# Reading a nanobody interface on an outer membrane beta-barrel

The target was a bacterial outer membrane protein beta-barrel domain-containing protein.

Target sequence: MMTRAPLALALLALLASADPAGAQAKPRPRPAPQSRSIQIGGYAMFGQFNFAAIDTFDAVLGRTSGPIFGGGATVGLPFGGLFVDIGAWRFKQDGERVIVVNNEVFPLGIPLTVTIIPVEYTAGWKFLRGRSRLVPYVGAGMTSFGYKETSTFAGAGEDVEDRFNGYHVMGGIEFKVMRWLGVGGEFAWTTIPDSIGTGGVSETFNETDLGGTSFRARITIGR

Starting nanobody, numbered sequentially along the chain: QVQLQESGGGLVQPGGSLRLSCAASGLTFSDYYASWYRQAPGKERELVATTNRSGGNTQYADSVKGRFTISRDNAKNTVSLQMNSLKPEDTAVYYCNLFERPGIDGPEYWGQGTQVTVSS

Predicted starting complex, target first:
Amino acid sequence: MMTRAPLALALLALLASADPAGAQAKPRPRPAPQSRSIQIGGYAMFGQFNFAAIDTFDAVLGRTSGPIFGGGATVGLPFGGLFVDIGAWRFKQDGERVIVVNNEVFPLGIPLTVTIIPVEYTAGWKFLRGRSRLVPYVGAGMTSFGYKETSTFAGAGEDVEDRFNGYHVMGGIEFKVMRWLGVGGEFAWTTIPDSIGTGGVSETFNETDLGGTSFRARITIGR
Amino acid sequence: QVQLQESGGGLVQPGGSLRLSCAASGLTFSDYYASWYRQAPGKERELVATTNRSGGNTQYADSVKGRFTISRDNAKNTVSLQMNSLKPEDTAVYYCNLFERPGIDGPEYWGQGTQVTVSS
């Protein structure tokens, strides 16, 4: 089986080689500062994360999704539409510990808070950068999930705290309201394989991936 | 080879008392939270009481607060449920349960149960 790293590099190379539609006989005008300089932006984002481990988190949280908030930095490189991005966001929801017996879920009445803080490292391609106020983009990269389960019932050192690694792909559209201000929306698909499923609720439901999908709105400041 | 053995059940008159005990073997007992569940005929299994590793934090179902006390002795690998002021609605099979910590993963174990009957 192929490793995930070669697939991710191939996807990034494919994205970097993509060119917007439109046959033209001469080179397009380079955007003045963007084609020859590094462009830096900071952003805030908010949206919704949806678990792949639907049955596990429905049992524990009574829901399979929730709001997320975060932010990051994006850097446009002086090579056409190429960009790199680092971002982080937070999901936090309350629920309760459960026990599973014979595939039935029994609540323990012990409060539980699930907190997930992903850090995303993305490279990708912005289409029509410097030529349009509407800038579609795609990207892919690596994701590091900080995962924490806490409880007011727990004693010192009894909380769950782990970090898991995986991958994501994303796509979105940015609208340049002004040269220093953009707004946009994006979708991401994240896989965090083999992060759960070794016991308890997640093993009973045979769910092993802590990842999922998300929709995010962004507000970006910078050039 | 984890084994949980409940004892102390039986027949008692309303207003009486019983003390249930659960002895654990095949594991490091002090690494586990402990709880008691009960199940009456035709009803779902319900939580009665839970305690953390040290016994310092406890939680009780509303229907048993003030009447039942959960305690543990980590030196003897036992968890107990002192049941006072028993009522006919307390009639059920009582189960001992151990689980490693609050979380969605990790081992958990159940005993076979002990019958408690409260009737005149």
């Amino acid at each position: 089986m192929m490793t995930r790293a070669p697939l991710a590099l191939a996807l990034l190379a494919l994205l970097a080689s993509a060119d917007p539609a439109g046959a033209q006989a001469k080179p397009r005008p380079r955007p003045a500062p963007q084609s020859r300089s590094i462009q830096i932006g900071g952003y805030a984002m908010f949206g919704q994360f949806n678990f792949a481990a639907i049955d596990t988190f429905d049992a524990v949280l009574g829901r399979t999704s929730g709001p997320i908030f975060g932010g990051g930095a994006t850097v446009g490189l002086p090579f056409g539409g190429l960009f790199v991005d680092i971002g982080a966001w937070r999901f936090k929801q309350d629920g309760e510990r459960v026990i599973v017996v014979n595939n039935e879920v029994f609540p323990l009445g012990i409060p539980l808070t699930v907190t997930i803080i992903p850090v995303e490292y993305t490279a990708g391609w912005k289409f029509l950068r410097g030529r349009s106020r509407l800038v579609p983009y795609v990207g892919a990269g690596m994701t590091s999930f900080g995962y924490k389960e806490t409880s007011t019932f727990a004693g010192a050192g009894e909380d769950v705290e782990d970090r898991f690694n995986g991958y994501h792909v994303m796509g979105g559209i940015e609208f340049k309201v002004m040269r220093w201000l953009g707004v946009g929306g994006e979708f991401a698909w994240t896989t965090i394989p083999d992060s759960i499923g070794t016991g308890g609720v997640s093993e009973t439901f045979n769910e092993t991936d802590l990842g999922g999908t998300s929709f995010r709105a962004r507000i970006t400041i910078g050039r | 080879q984890v084994q949980l053995q409940e004892s102390g059940g039986g027949l008692v008159q309303p207003g009486g008392s019983l003390r249930l005990s659960c002895a654990a073997s095949g594991l490091t007992f002090s690494d586990y939270y402990a709880s008691w569940y009960r199940q009456a005929p035709g009803k779902e299994r319900e939580l009665v009481a839970t305690t953390n590793r040290s016994g310092g934090n406890t939680q009780y179902a509303d229907s048993v607060k003030g009447r039942f006390t959960i305690s543990r002795d980590n030196a003897k690998n036992t968890v107990s449920l002192q049941m006072n002021s028993l009522k006919p609605e307390d009639t059920a099979v009582y189960y001992c349960n151990l689980f490693e910590r609050p979380g969605i993963d990790g081992p958990e174990y159940w005993g076979q149960g002990t019958q408690v009957t409260v009737s005149s």

All structures and binding outcomes here were computational predictions, and none was measured.

## CDR3 and the neighbouring CDR2

The first design carried F99P in the binder's CDR3, where Phe99 had rested against target Ile99, Leu108 and Ile110. It scored below the starting design. No reliable pose emerged, but proline may have distorted the start of the loop, since it restricts the backbone and has no amide hydrogen to donate.

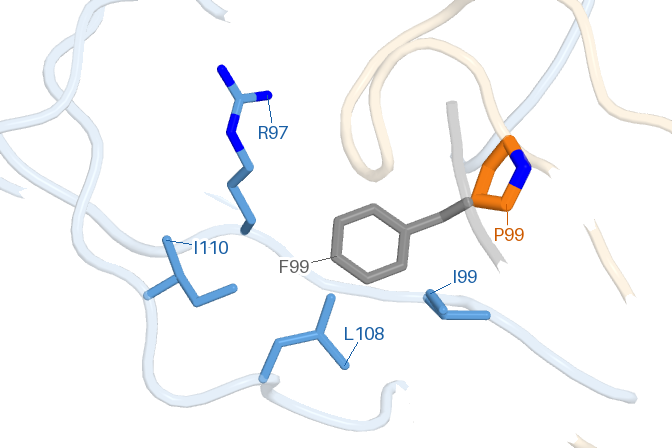
F99P beside target Arg97, Ile99, Leu108 and Ile110, with the old side chain gray, the new one orange and target residues blue. In every panel, a dashed line is a polar contact in that particular model; the discussion ignores those that don't recur across predictions.

I104V shortened binder Ile104, which lay among target Thr56, Phe57, Val60 and Ile196 while its backbone hydrogen-bonded to Glu149 and Val201. The design came out about level with the start and was not kept. Valine held on to target Thr56, Phe57 and Val60, lost Ile196 and moved its backbone bonding to Ser202. A smaller hydrophobic side chain apparently covered enough of this pocket.

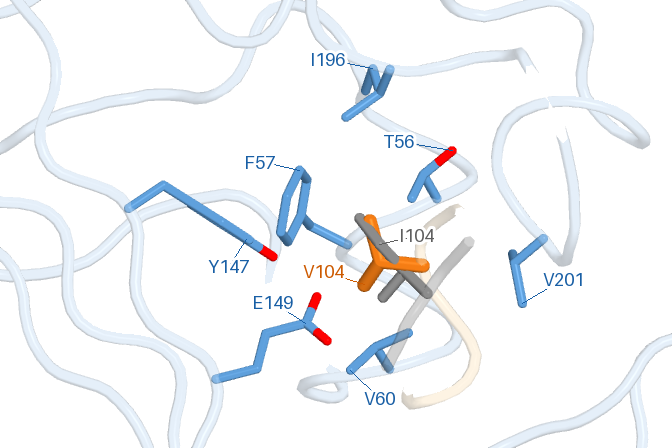
I104V among target Thr56, Phe57, Val60 and Ile196.

N52K/R101Q/I104L changed that same pocket residue along with binder Asn52, which touched target Phe153, and binder Arg101, which touched target Val160 and bonded through its backbone to Arg97. This combination came out behind the start in the prediction. It could not be placed with confidence, and the loss could not be assigned to any one substitution.

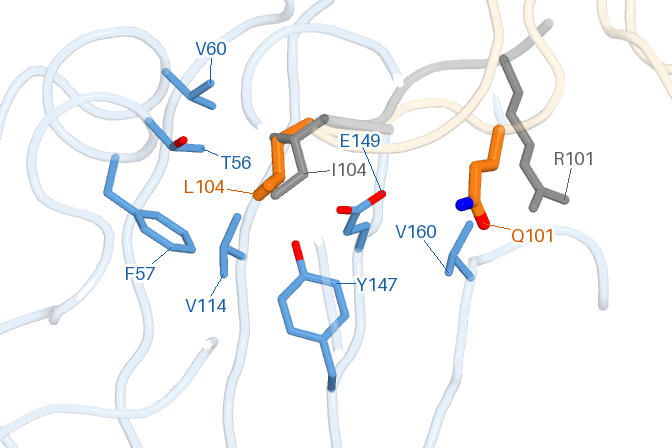
I104L and R101Q with target Phe57, Val60, Tyr147, Glu149 and Val160.

Next came Q59E/P102A/G106D. Binder Gln59 had hydrogen-bonded to the backbone of target Gly109, binder Pro102 had touched target Ser151, and binder Gly106 had paired backbone to backbone with target Gly200. The design scored below the start, and its pose was uncertain. The added negative charges or an altered loop shape could have been responsible.

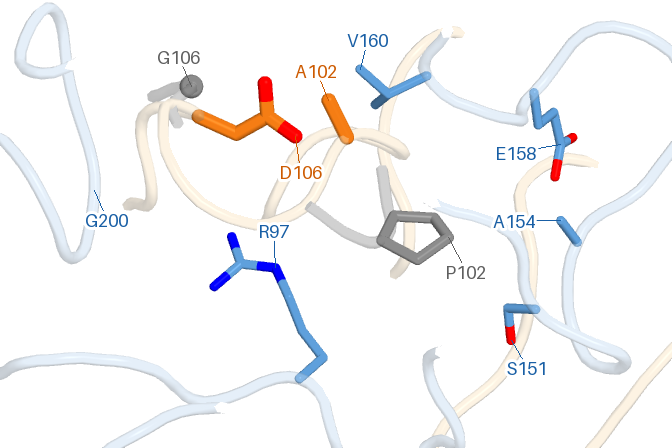
P102A and G106D laid onto the earlier pose, near target Arg97, Ser151 and Gly200.

## Around target Glu158 and Arg97

In CDR1, Y33F removed the hydroxyl from binder Tyr33, which lay against target Phe153 and Glu158 and hydrogen-bonded to the latter. The prediction hardly moved, so the start remained the best design so far. Phenylalanine kept both packing partners without the hydrogen bond, while the backbone of binder Arg53 picked up a bond to target Glu158. The ring seemed to matter more than the hydroxyl.

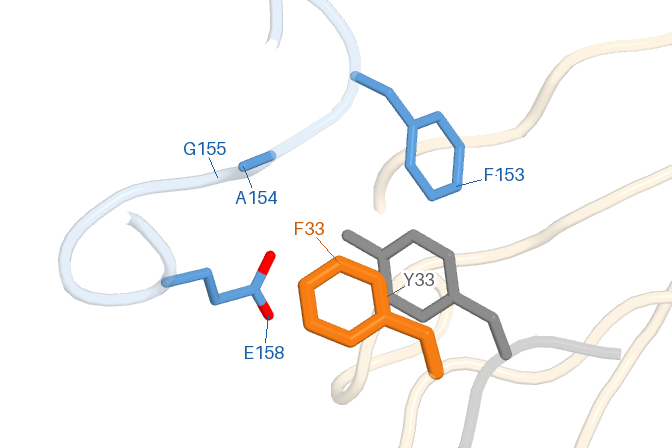
Y33F next to target Phe153, Ala154, Gly155 and Glu158.

Binder Glu108 formed a salt bridge with target Arg97, and E108L exchanged it for a hydrophobic side chain. In the prediction, this design fell behind the start. Leucine cannot pair with a positive charge, which was a plausible cause, although there was no dependable pose to check it against.

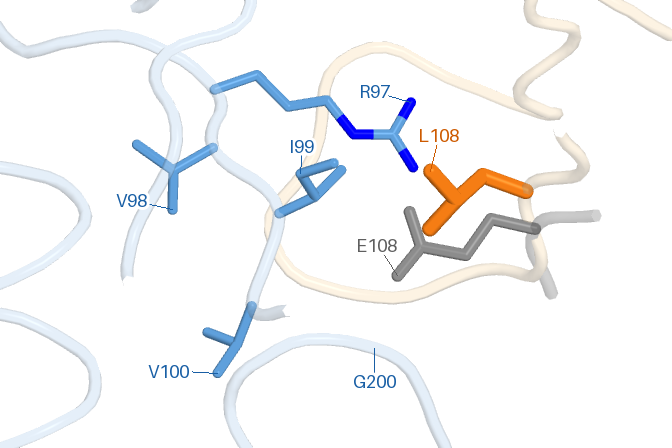
E108L near target Arg97, Ile99, Val100 and Gly200.

Y33V/G103L/I104S replaced the binder's ring beside target Phe153, the glycine whose backbone bonded to target Arg97, and the isoleucine in the pocket around target Phe57. It scored below the starting design. The model offered no trustworthy placement. Losing the ring, crowding the turn or putting a polar serine in a hydrophobic pocket might each have contributed.

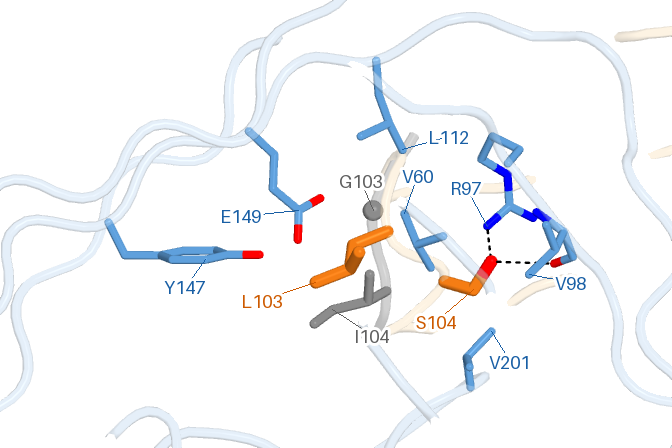
I104S and G103L with target Val60, Arg97, Tyr147, Glu149 and Val201.

P102H put histidine in place of binder Pro102, the CDR3 residue touching target Ser151. The design came out ahead in the prediction and became the best design so far. His102 settled against target Val160. Elsewhere, the backbones of binder Arg53 and Glu100 gained hydrogen bonds to target Glu158 and Arg97, respectively, and binder Arg101 reached target Glu158. Releasing the proline's constraint may have let the loop seat more closely.

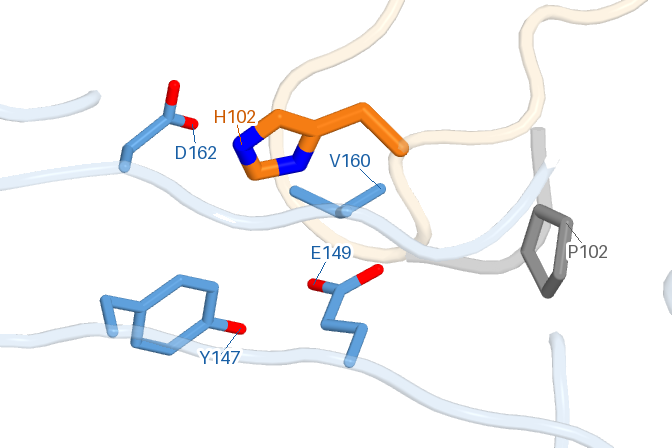
P102H, with the old binder laid onto the new pose, beside target Tyr147, Glu149, Val160 and Asp162.

## CDR2 and the base of CDR3

With His102 in place, R53A trimmed binder Arg53 in CDR2. The arginine had hydrogen-bonded to the backbone of target Gly157, and had met target Glu158 through both packing and its own backbone. This design scored far above the best design so far, and the substitution was carried forward.

Alanine kept the contacts with target Glu158, and binder Asn52 and the backbone of Ser54 now hydrogen-bonded to that glutamate too. Binder Tyr37 and Leu47 lost touch with target Leu108, and binder Gln59 lost its bond to target Gly109. Although arginine looked like a natural partner for an acidic residue, its bulk had probably kept CDR2 from closing around it.

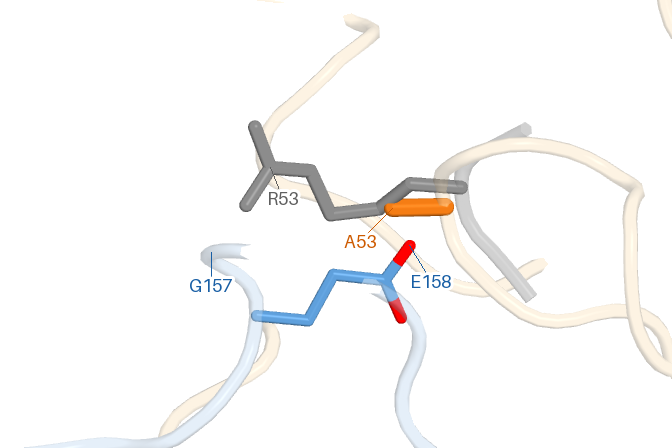
R53A beside target Gly157 and Glu158.

T50M/F99Q/E100G was made on that background. Binder Thr50 had touched target Phe153, binder Phe99 had lain against target Arg97, Ile99 and Leu108, and the backbone of binder Glu100 had bonded to target Arg97. The prediction put this design ahead, and all three substitutions were kept.

Met50 spanned target Ile110 and Phe153, Gln99 hydrogen-bonded to target Arg97 and the backbone of Val98, and Gly100 preserved the existing backbone bond. Methionine plausibly filled hydrophobic space while glutamine satisfied polar groups along the target strand, but no design separated their effects.

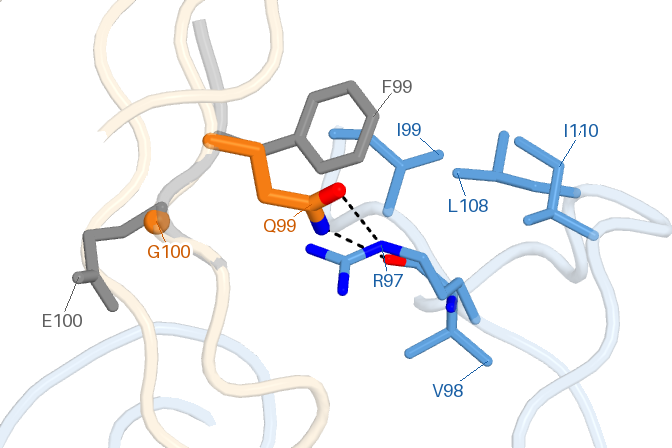
F99Q and E100G with target Arg97, Val98, Ile99, Leu108 and Ile110.

In T51N/N52H/N97K, binder Thr51 and Asn97 had only grazed target Phe153 and Ile99, respectively, whereas binder Asn52 had touched target Phe153 and hydrogen-bonded to Glu158. The design came out far behind the best design so far and gave no reliable pose. Histidine may have disrupted the bonding around target Glu158, though the other substitutions could equally have disturbed the nanobody's own structure.

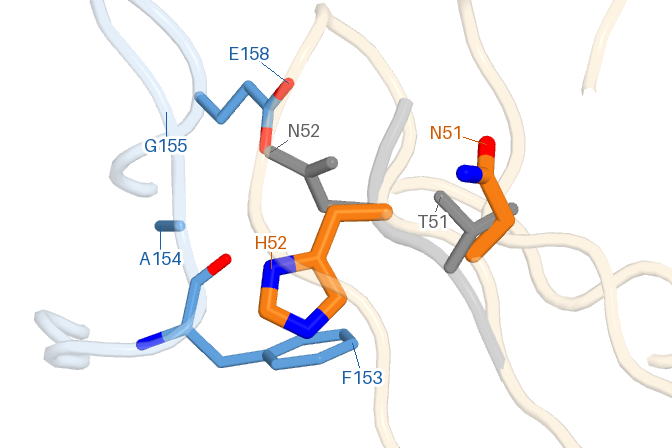
N52H and T51N laid onto the earlier pose, near target Phe153 and Glu158.

## The CDR3 tip and CDR1

I104V was then tried in the newer background, where binder Ile104 touched target Thr56, Phe57, Val60, Tyr147 and Ile196. It scored about the same as the best design so far, and isoleucine stayed. Valine gave up target Tyr147 and Ile196 but kept the other packing partners and the backbone bonds to Glu149 and Ser202, which again suggested some tolerance for a shorter side chain.

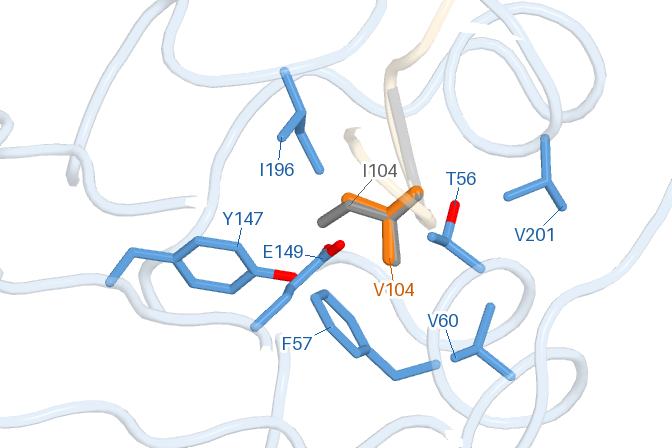
I104V with target Thr56, Phe57, Val60, Tyr147 and Ile196.

G106S added a small side chain to binder Gly106, whose backbone paired with that of target Gly200. The outcome was essentially unchanged, and the substitution was not adopted. Serine preserved the pairing, while binder Ile104 gained contact with target Val201 and lost its bond to Glu149. There appeared to be room for a small residue, but no advantage in it.

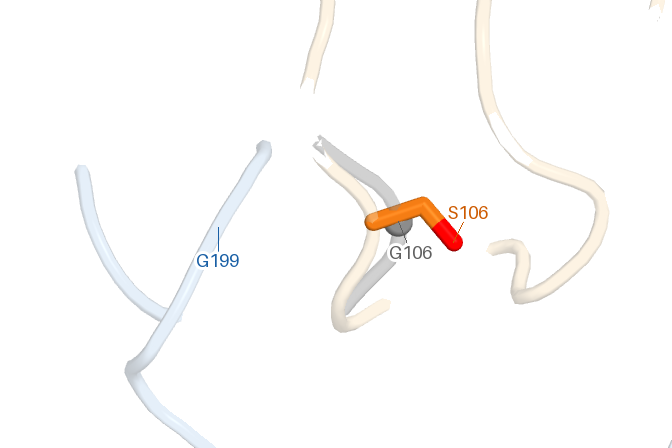
G106S beside target Gly199.

Y33K placed lysine where binder Tyr33 had rested on target Arg97 and Phe153 and hydrogen-bonded to Glu158. The design scored far below the best design so far. Lysine still touched target Arg97 and Phe153, but it lost the hydrogen bond and brought its positive charge close to the arginine. Because phenylalanine had earlier done without that bond, charge repulsion and loss of the ring were the likelier causes.

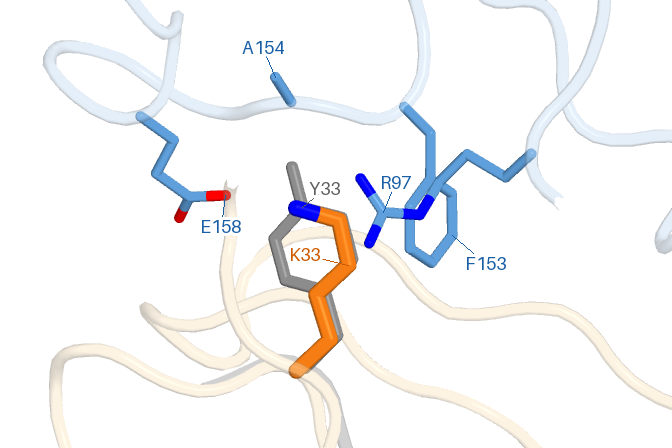
Y33K among target Arg97, Phe153, Ala154 and Glu158.

G106I introduced a branched side chain at the binder glycine paired with target Gly200. It came out far behind in the prediction. The backbone bond survived, but binder Glu108 lost its packing against target Ile99 and Val100 and its hydrogen bond to the latter's backbone. Since serine had been tolerated, isoleucine's bulk probably displaced the adjoining stretch of CDR3.

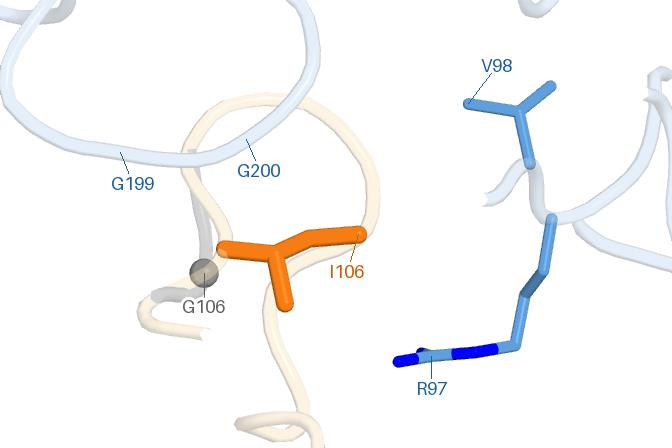
G106I near target Arg97, Val98, Gly199 and Gly200.

G103R/D105E/G106K altered the residues around binder Ile104. The backbones of binder Gly103 and Gly106 had bonded to target Glu149 and Gly200, respectively, while binder Asp105 had touched target Ile196 and hydrogen-bonded to Gly197, Thr198, Gly199 and Ser202. Against the best design so far, this one scored far lower.

Those contacts persisted, and Arg103 even added hydrogen bonds, but its charge sat close to target Arg97. Binder Ile104 also lost target Ile196, and binder Glu108 lost its bond to target Val100. Repulsion and crowding may have outweighed the new bonds, although no substitution was tested alone.

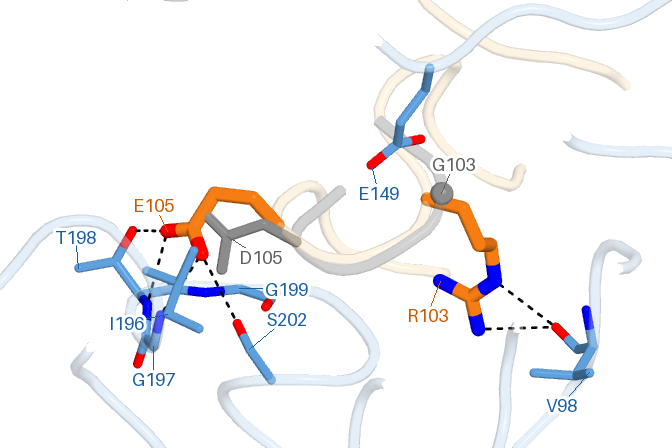
D105E and G103R with target Val98, Glu149, Ile196, Thr198 and Ser202.

## The whole interface

The best design overall carried T50M/R53A/F99Q/E100G/P102H. It scored far above the start, and its interface was predicted with confidence.

Final sequence: QVQLQESGGGLVQPGGSLRLSCAASGLTFSDYYASWYRQAPGKERELVAMTNASGGNTQYADSVKGRFTISRDNAKNTVSLQMNSLKPEDTAVYYCNLQGRHGIDGPEYWGQGTQVTVSS

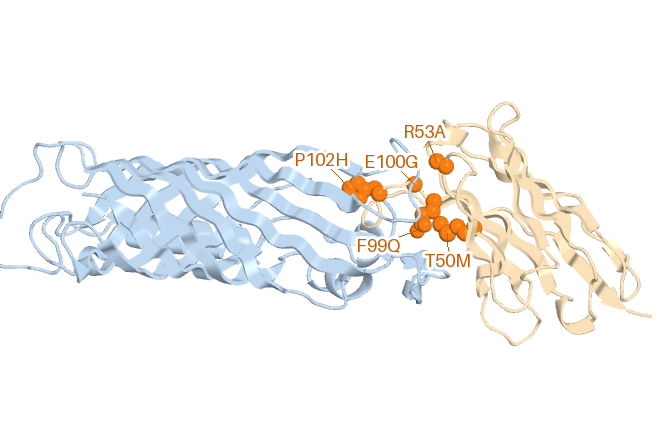
The final complex, with the target pale blue, the binder pale orange and side chains that differ from the start as orange spheres.

In CDR3, the predictions favored isoleucine or valine at binder position 104, seated against target Thr56, Phe57 and Val60. Beside it, binder Asp105 bonded to the target's glycine-rich loop, though it was never varied alone, and position 106 did best with glycine or serine. Histidine was preferred to proline at 102, where it finally touched target Tyr147 and Val160 and hydrogen-bonded to Glu149 and Asp162. Glutamate outscored leucine at 108, although its early salt bridge was absent from the final model.

Around target Phe153 and Glu158, the predictions favored an aromatic ring at binder position 33 and a small residue at 53, with Asn52 and the Ser54 backbone supplying hydrogen bonds. Binder Met50, Gln99 and Gly100 were favored as a set, while framework Tyr37, Arg45, Leu47 and Trp110 covered target Ile99, Val101 and Leu108. For predicted binding, the things to avoid were positive charge close to target Arg97, proline at binder position 99 and a bulky side chain at binder position 106.